Client: A leucine on a helix of my target, a uroporphyrinogen decarboxylase (URO-D) domain-containing protein, lies beneath the strands of my 63-residue minibinder.

The target is: MTATVDGGTSRNWLATKRLMLTEPDTWHELMGRLARTISRYLLAQFDAGADAVQVFDSWVGCLGPEHYREFVLPHSRAVLEAVADRGPVIHFAAGNPTLLPLAAEAGGTVMGIDWRIDLDDAWQRVGEDRAVQGNLDPAVLHTTPEVVRQRTLDVLARAGGRPGHIMNLGHGILPQTPVENVLELIATVKAAG

The starting binder is: MTLEEVVKKLAEETGGRPFVFDMPEYDGDYRAVLVLLMKPEDVEVYLVYVDKNDNVLRKTQIL

Backbone model:
């Protein structure tokens, strides 16, 4: 079912979940082939001179941990392992902080953290010996320079000066993002460090 | 062409088995759909934009 929202705004991914739950062998075959295709694509990016690559699991937030472990984790691991020795890999599993320990288990040199969890809590969940990237809410970049500065400082304070934190200094910028706000983000990070 | 017709055409052109993934929270004017074509050695992935009547507005291969 190409689930049409019948008056709600829920992201339930019913057709996807139905496939994985009722035809698990087909699901794993599809996901396994997709993982190989993505791995070849990411290796080609490194061959073309990329300094790092990102792996986004943008849809997994709709899954609980048990279903993530069974249906997603093996395939994410396959991709992440295929490229692990070529350079830094940012692994970004958006939308559901309860999945962070499992996403970290799949791999990634750097774990991407979105705004739905406080940075220090997220870091504890992925393992404090791992690098993390994030997690300023991108909506902040559409406000004022003063708000950008203060909210950037809030994120940096949660990072606590610990090595291995990458402030997102350009990731997620939209064409309509005010330049002065991007510059304020950069200035705030430089001044703090 | 409708989404169903585009999916059938892609399946014929690629020889792949189609799988369709919908994003139900897209905006009110149109929505995005991923169409995966499973082939023996790889998967081709298309991003397809459709209107509320399931007519395809745009199709782009992304993998």
């Amino acid at each position: 079912m190409t689930a049409t929202v019948d008056g709600g705004t829920s992201r339930n991914w019913l057709a996807t979940k139905r496939l994985m739950l009722t035809e698990p062998d087909t699901w794993h075959e599809l996901m396994g082939r997709l993982a190989r295709t993505i791995s070849r694509y990411l290796l080609a990016q490194f061959d073309a001179g990329a300094d790092a690559v990102q792996v986004f699991d943008s849809w997994v937030g709709c899954l609980g941990p048990e279903h993530y472990r069974e249906f997603v984790l093996p395939h994410s691991r396959a991709v992440l392992e295929a490229v692990a020795d070529r350079g830094p890999v940012i692994h970004f599993a958006a939308g559901n902080p309860t999945l962070l320990p499992l996403a970290a288990e799949a791999g990634g040199t750097v774990m991407g953290i979105d705004w739905r969890i406080d940075l220090d809590d997220a870091w504890q969940r992925v393992g404090e010996d791992r690098a993390v990237q994030g997690n300023l809410d991108p909506a902040v970049l559409h406000t004022t320079p003063e708000v950008v500065r203060q909210r950037t400082l809030d994120v940096l304070a949660r990072a606590g000066g610990r090595p291995g934190h990458i402030m997102n200094l350009g990731h997620g910028i939209l064409p309509q993002t005010p330049v002065e706000n991007v510059l304020e983000l950069i200035a705030t990070v430089k001044a703090a460090g | 062409m409708t989404l169903e017709e585009v999916v059938k055409k892609l399946a014929e052109e690629t020889g792949g088995r189609p799988f369709v993934f919908d994003m139900p929270e897209y905006d009110g004017d149109y929505r995005a759909v991923l169409v995966l074509l499973m082939k023996p050695e790889d998967v081709e992935v298309y991003l397809v934009y459709v209107d509320k009547n399931d007519n395809v507005l745009r199709k782009t291969q992304i993998l």

Consultant: That is target L30, covered by binder F19, F21, L36 and M38. Every structure and outcome here is predicted, and none is measured.

Client: What do M23P, E25D and L36N do to the binder?

Consultant: The mutant ranks lower than the start, with no reliable placement on the target. Loop residues M23 and E25 have no stable contacts to lose. Polar asparagine probably covers target L30 less well than L36 does, though the three mutations cannot be separated.

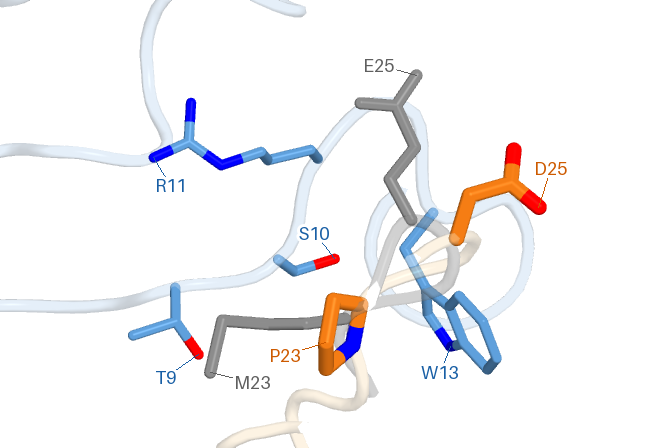
E25D and M23P are shown near target T9, R11 and W13, with old side chains gray, new ones orange and target residues blue. In every panel, a dashed line is a polar contact in that particular model; the description keeps to bonds found in a majority of the models.

Client: And E41R alone?

Consultant: Its predicted effect is negative. Binder E41, in a loop, grazes target R40. Reversing its charge plausibly causes repulsion there, and the docking becomes uncertain.

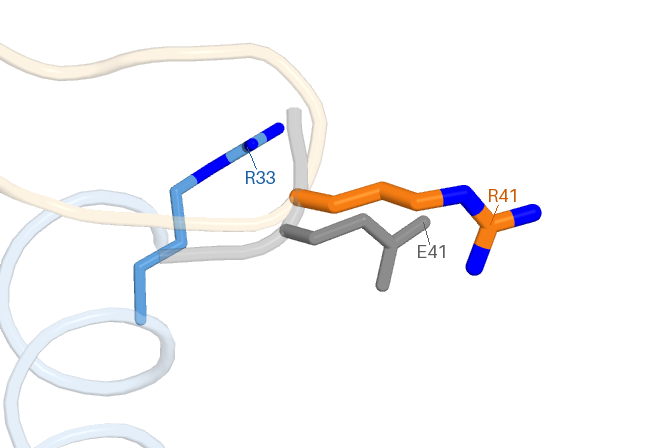
E41R is shown with target R33.

Client: How about R17L, F21M and E25P?

Consultant: They are predicted to be damaging. On the binder's first strand, R17 forms a salt bridge with target E23, while F21 rests against target T16, W27 and L30. Losing the charge or the ring could explain why no clear binding mode remains, as could stiffening the loop.

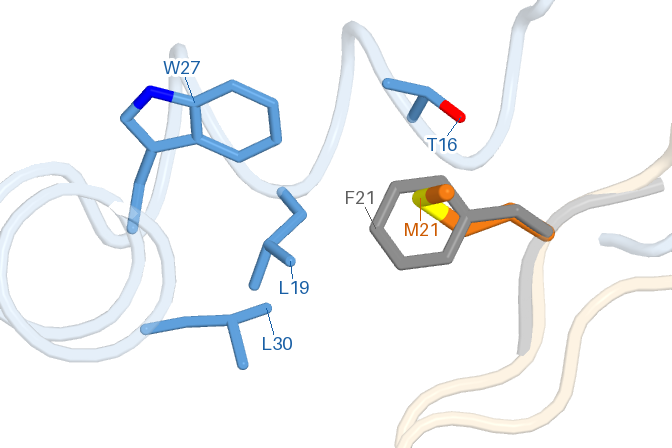
F21M appears among target T16, L19, W27 and L30.

Client: What of F21L, D22M and L63W?

Consultant: This mutant ranks lower and cannot be placed with confidence. D22 has no regular partner, but leucine shrinks the side chain facing target W27. Tryptophan may also be too bulky where L63, on the fourth strand, meets target Y41.

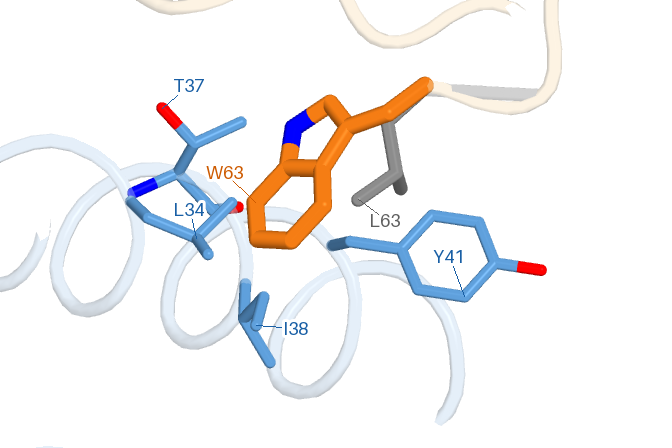
L63W is drawn beside target L34, T37, I38 and Y41.

Client: Suppose the mutations are V20Q, D22K and L63V?

Consultant: The predicted effect is negative, and the arrangement is unresolved. First-strand V20 only brushes target T2. Valine at 63 may fall short of target Y41, but the charge reversal at 22 could matter too.

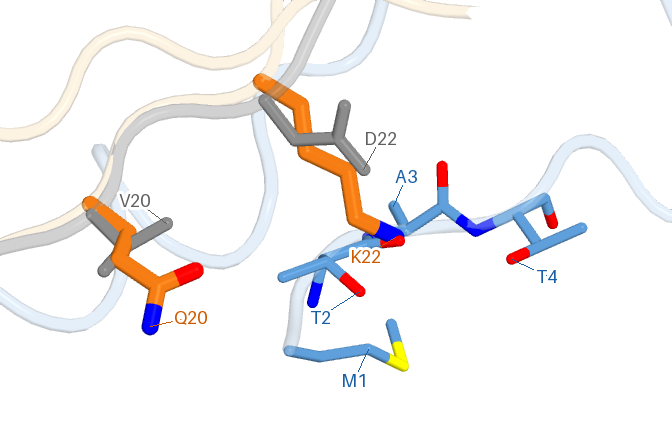
D22K and V20Q are shown with target M1 through T4.

Client: What happens with R17K, P24L and V45I?

Consultant: They rank below the start, without a dependable pose. Lysine keeps the charge facing target E23 but changes its reach. Loop residue P24 has no lasting contact, and third-strand V45 only skims target L34, so the contacts offer no clear cause.

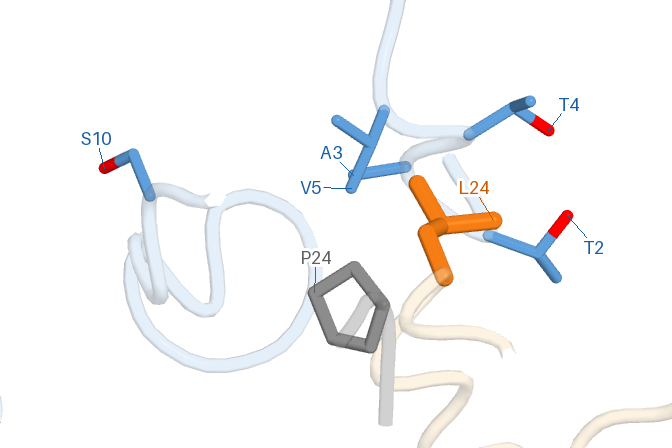
P24L appears near target T2 through V5 and S10.

Client: And F21I, P40D and V48I?

Consultant: That combination is predicted to be damaging, leaving the docking uncertain. Isoleucine removes the ring lying against target W27 and L30, while aspartate may loosen the loop where P40 grazes target R33. V48 makes no consistent contact. No single mutation can be blamed.

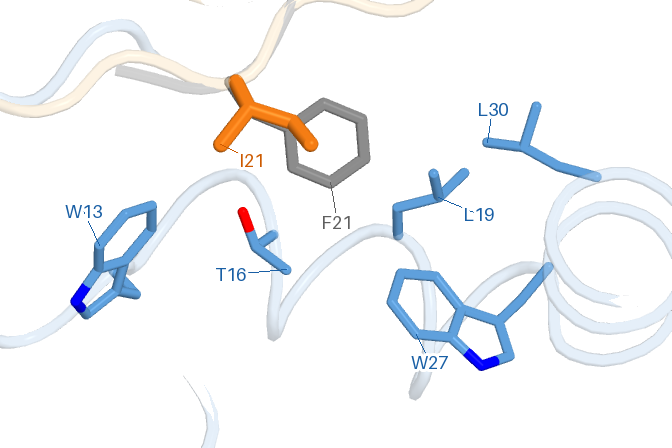
F21I is shown with target W13, T16, L19, W27 and L30.

Client: How do D22E, V45E and L63I fare?

Consultant: The mutant ranks lower and has no trustworthy placement. D22E and L63I are chemically mild, although the latter reshapes the contact with target Y41. My main suspect is V45E, which puts a charge near hydrophobic target L34.

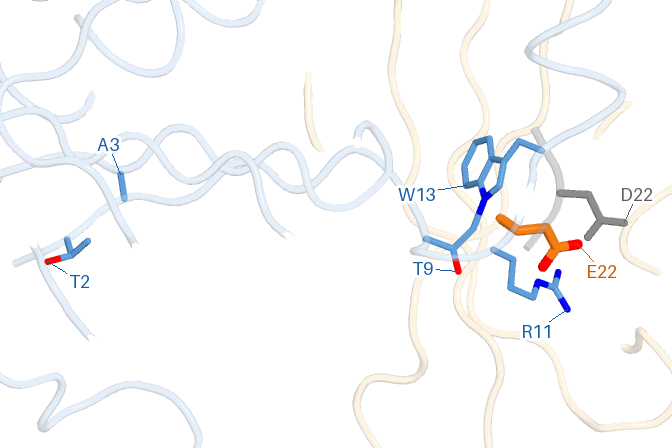
D22E is drawn near target T2, T9, R11 and W13.

Client: What about R17P, V20I and E25D?

Consultant: Their predicted effect is negative, with no well-defined complex. Proline cannot form the salt bridge to target E23, and it lacks the backbone NH that strands use for pairing. That seems likelier to matter than the conservative changes at 20 and 25, which have little or no target contact.

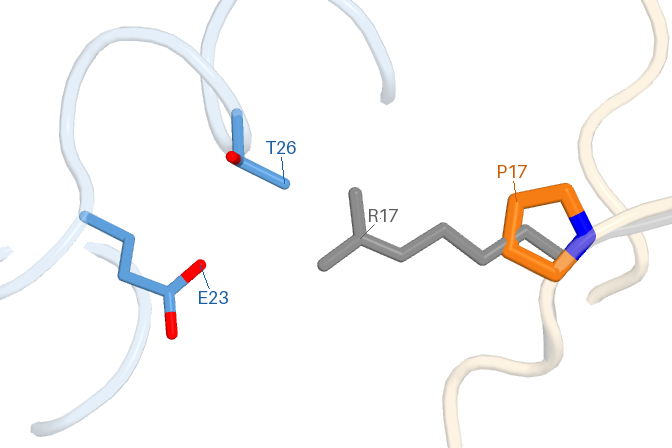
R17P is shown beside target E23 and T26.

Client: And P24M by itself?

Consultant: It ranks higher and becomes the current lead. Neither proline nor methionine holds a stable target contact from this loop position, so the contacts do not explain the gain.

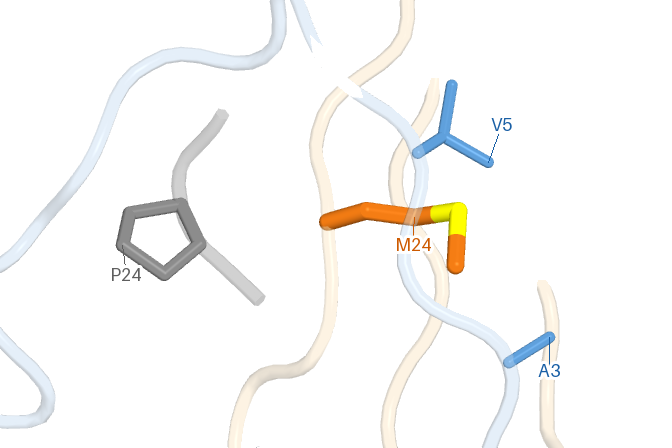
P24M appears with target A3 and V5.

Client: From that lead, what do M24P, D27N and D42E do?

Consultant: They are predicted to be advantageous, and all carry forward. The binder repositions, and the restored P24 now lies against target W13. Position 27 stays out of contact. On the third strand, D42's contact with target T37 gives way to E42's light touches on target R33, T37 and R40. A longer acidic side chain may suit those arginines, but its contribution is not isolated.

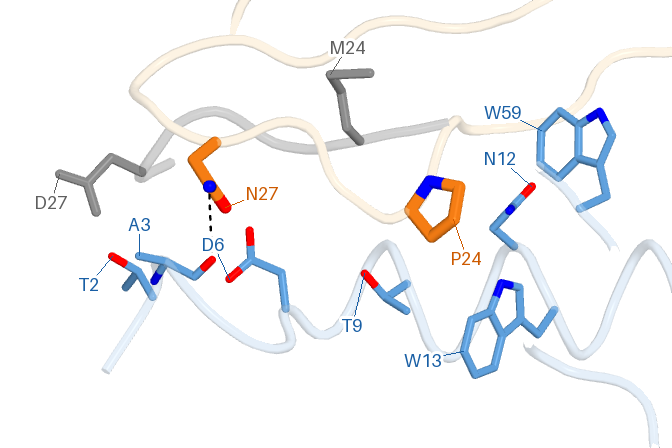
M24P and D27N are shown with target residues including N12, W13 and W59.

Client: What if K39Q, P40Y and V43Q are added?

Consultant: That mutant ranks far below the current lead and loses any reliable pose. The backbones of binder K39 and V43 hydrogen-bond to target R33 and T37 respectively, and V43's side chain nestles against target R33 and L34. Glutamine at 43 puts a polar group into that packing, while replacing P40 may disturb the loop between the two bonds.

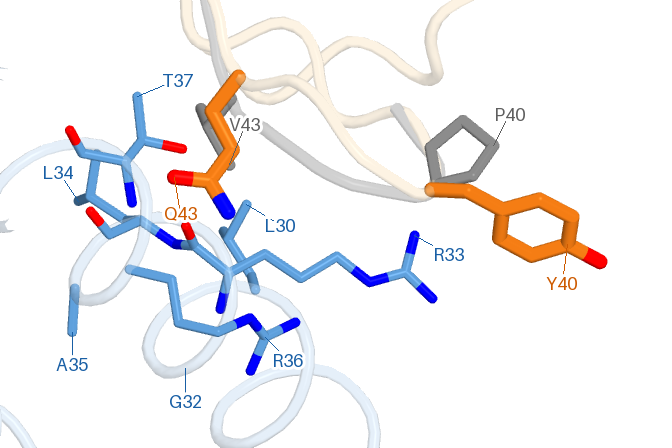
V43Q and P40Y are drawn with target L30, R33, L34 and T37.

Client: How about E12K, D22P and Y26G?

Consultant: The predicted effect is positive, making this the current lead. Where D22 lies against target N12, P22 lightly meets target T4, V5 and T16. The binder settles differently, and its F21 picks up contact with target W27. Position 12, in the binder's helix, and loop position 26 lack stable contacts before and after. Proline may help set the strand's shape, but credit belongs to the group.

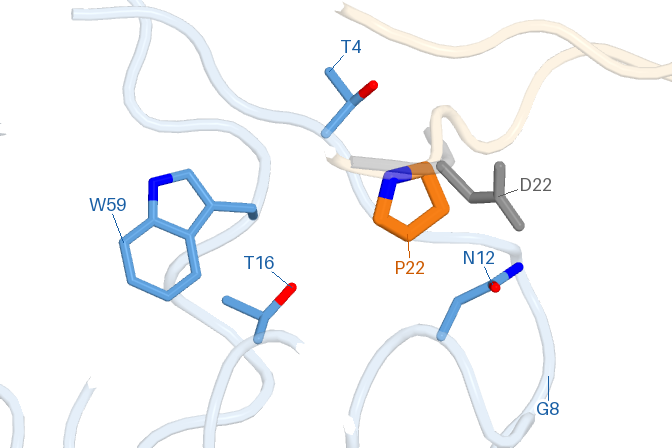
D22P is shown among target T4, G8, N12, T16 and W59.

Client: And F21N, M23N and P40Y?

Consultant: These are predicted to be severely damaging, and no convincing complex emerges. In the current lead, F21 sits against target T16, L19, W27 and L30, a largely hydrophobic patch that asparagine probably suits poorly. M23 and P40 only skim target V5 and R33 respectively, although P40Y appears in both steep falls and may contribute.

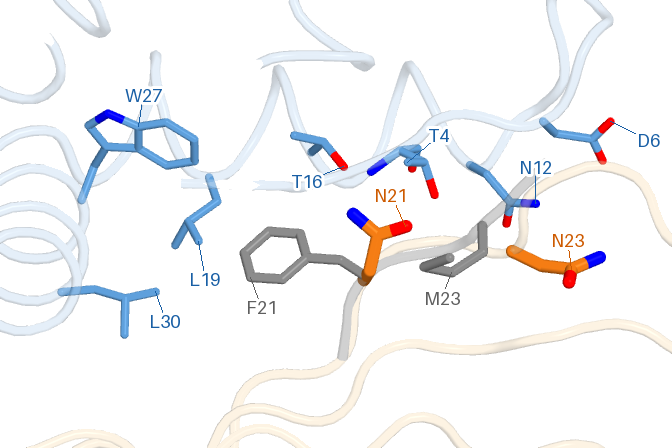
F21N and M23N appear with target T4, N12, T16, L19, W27 and L30.

Client: What comes of F21I, R58S and Q61R?

Consultant: The mutant ranks higher and takes over as the current lead. The binder moves, and I21 meets target W59 instead of phenylalanine's former partners, pairing a branched hydrocarbon with an aromatic ring. Binder positions 58 and 61, on the fourth strand, have no persistent contact in either version. F21I also belongs to an earlier, lower-ranked mutant, so its value may depend on the surrounding mutations.

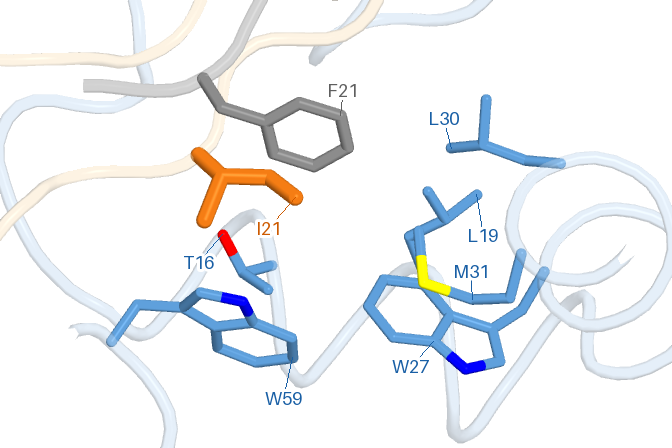
F21I is drawn with target T16, L19, W27, L30, M31 and W59.

Client: Which design is best overall?

Consultant: That one, which ranks far above the start and has a confidently predicted interface. It carries E12K, F21I, D22P, Y26G, D27N, D42E, R58S and Q61R.

Its sequence is: MTLEEVVKKLAKETGGRPFVIPMPEGNGDYRAVLVLLMKPEEVEVYLVYVDKNDNVLSKTRIL

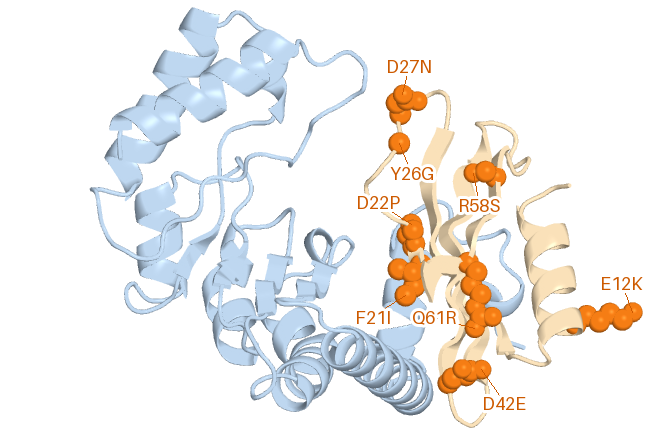
The final complex shows the target in pale blue and the binder in pale orange, with side chains that differ from the start as orange spheres.

Client: So what does this target want from a binder?

Consultant: The predictions favor a hydrophobic sheet face over target L30, supplied by binder F19, L36, M38 and V43, with L63 against target T37, I38 and Y41. Beside it, they favor nonpolar side chains: binder I21 on target W59, P22 on target W13 and P24 on target S58. Backbone hydrogen bonds run from binder K39, E41 and V43 to target R33, R40 and T37 respectively, and glutamate is preferred to arginine at 41.

They disfavor polar replacements at binder 21, 36, 43 and 45, and substitutions at R17, P40 or L63, although R17's salt bridge is not among the final contacts. Those cautions come from combined mutations, so each is an inference.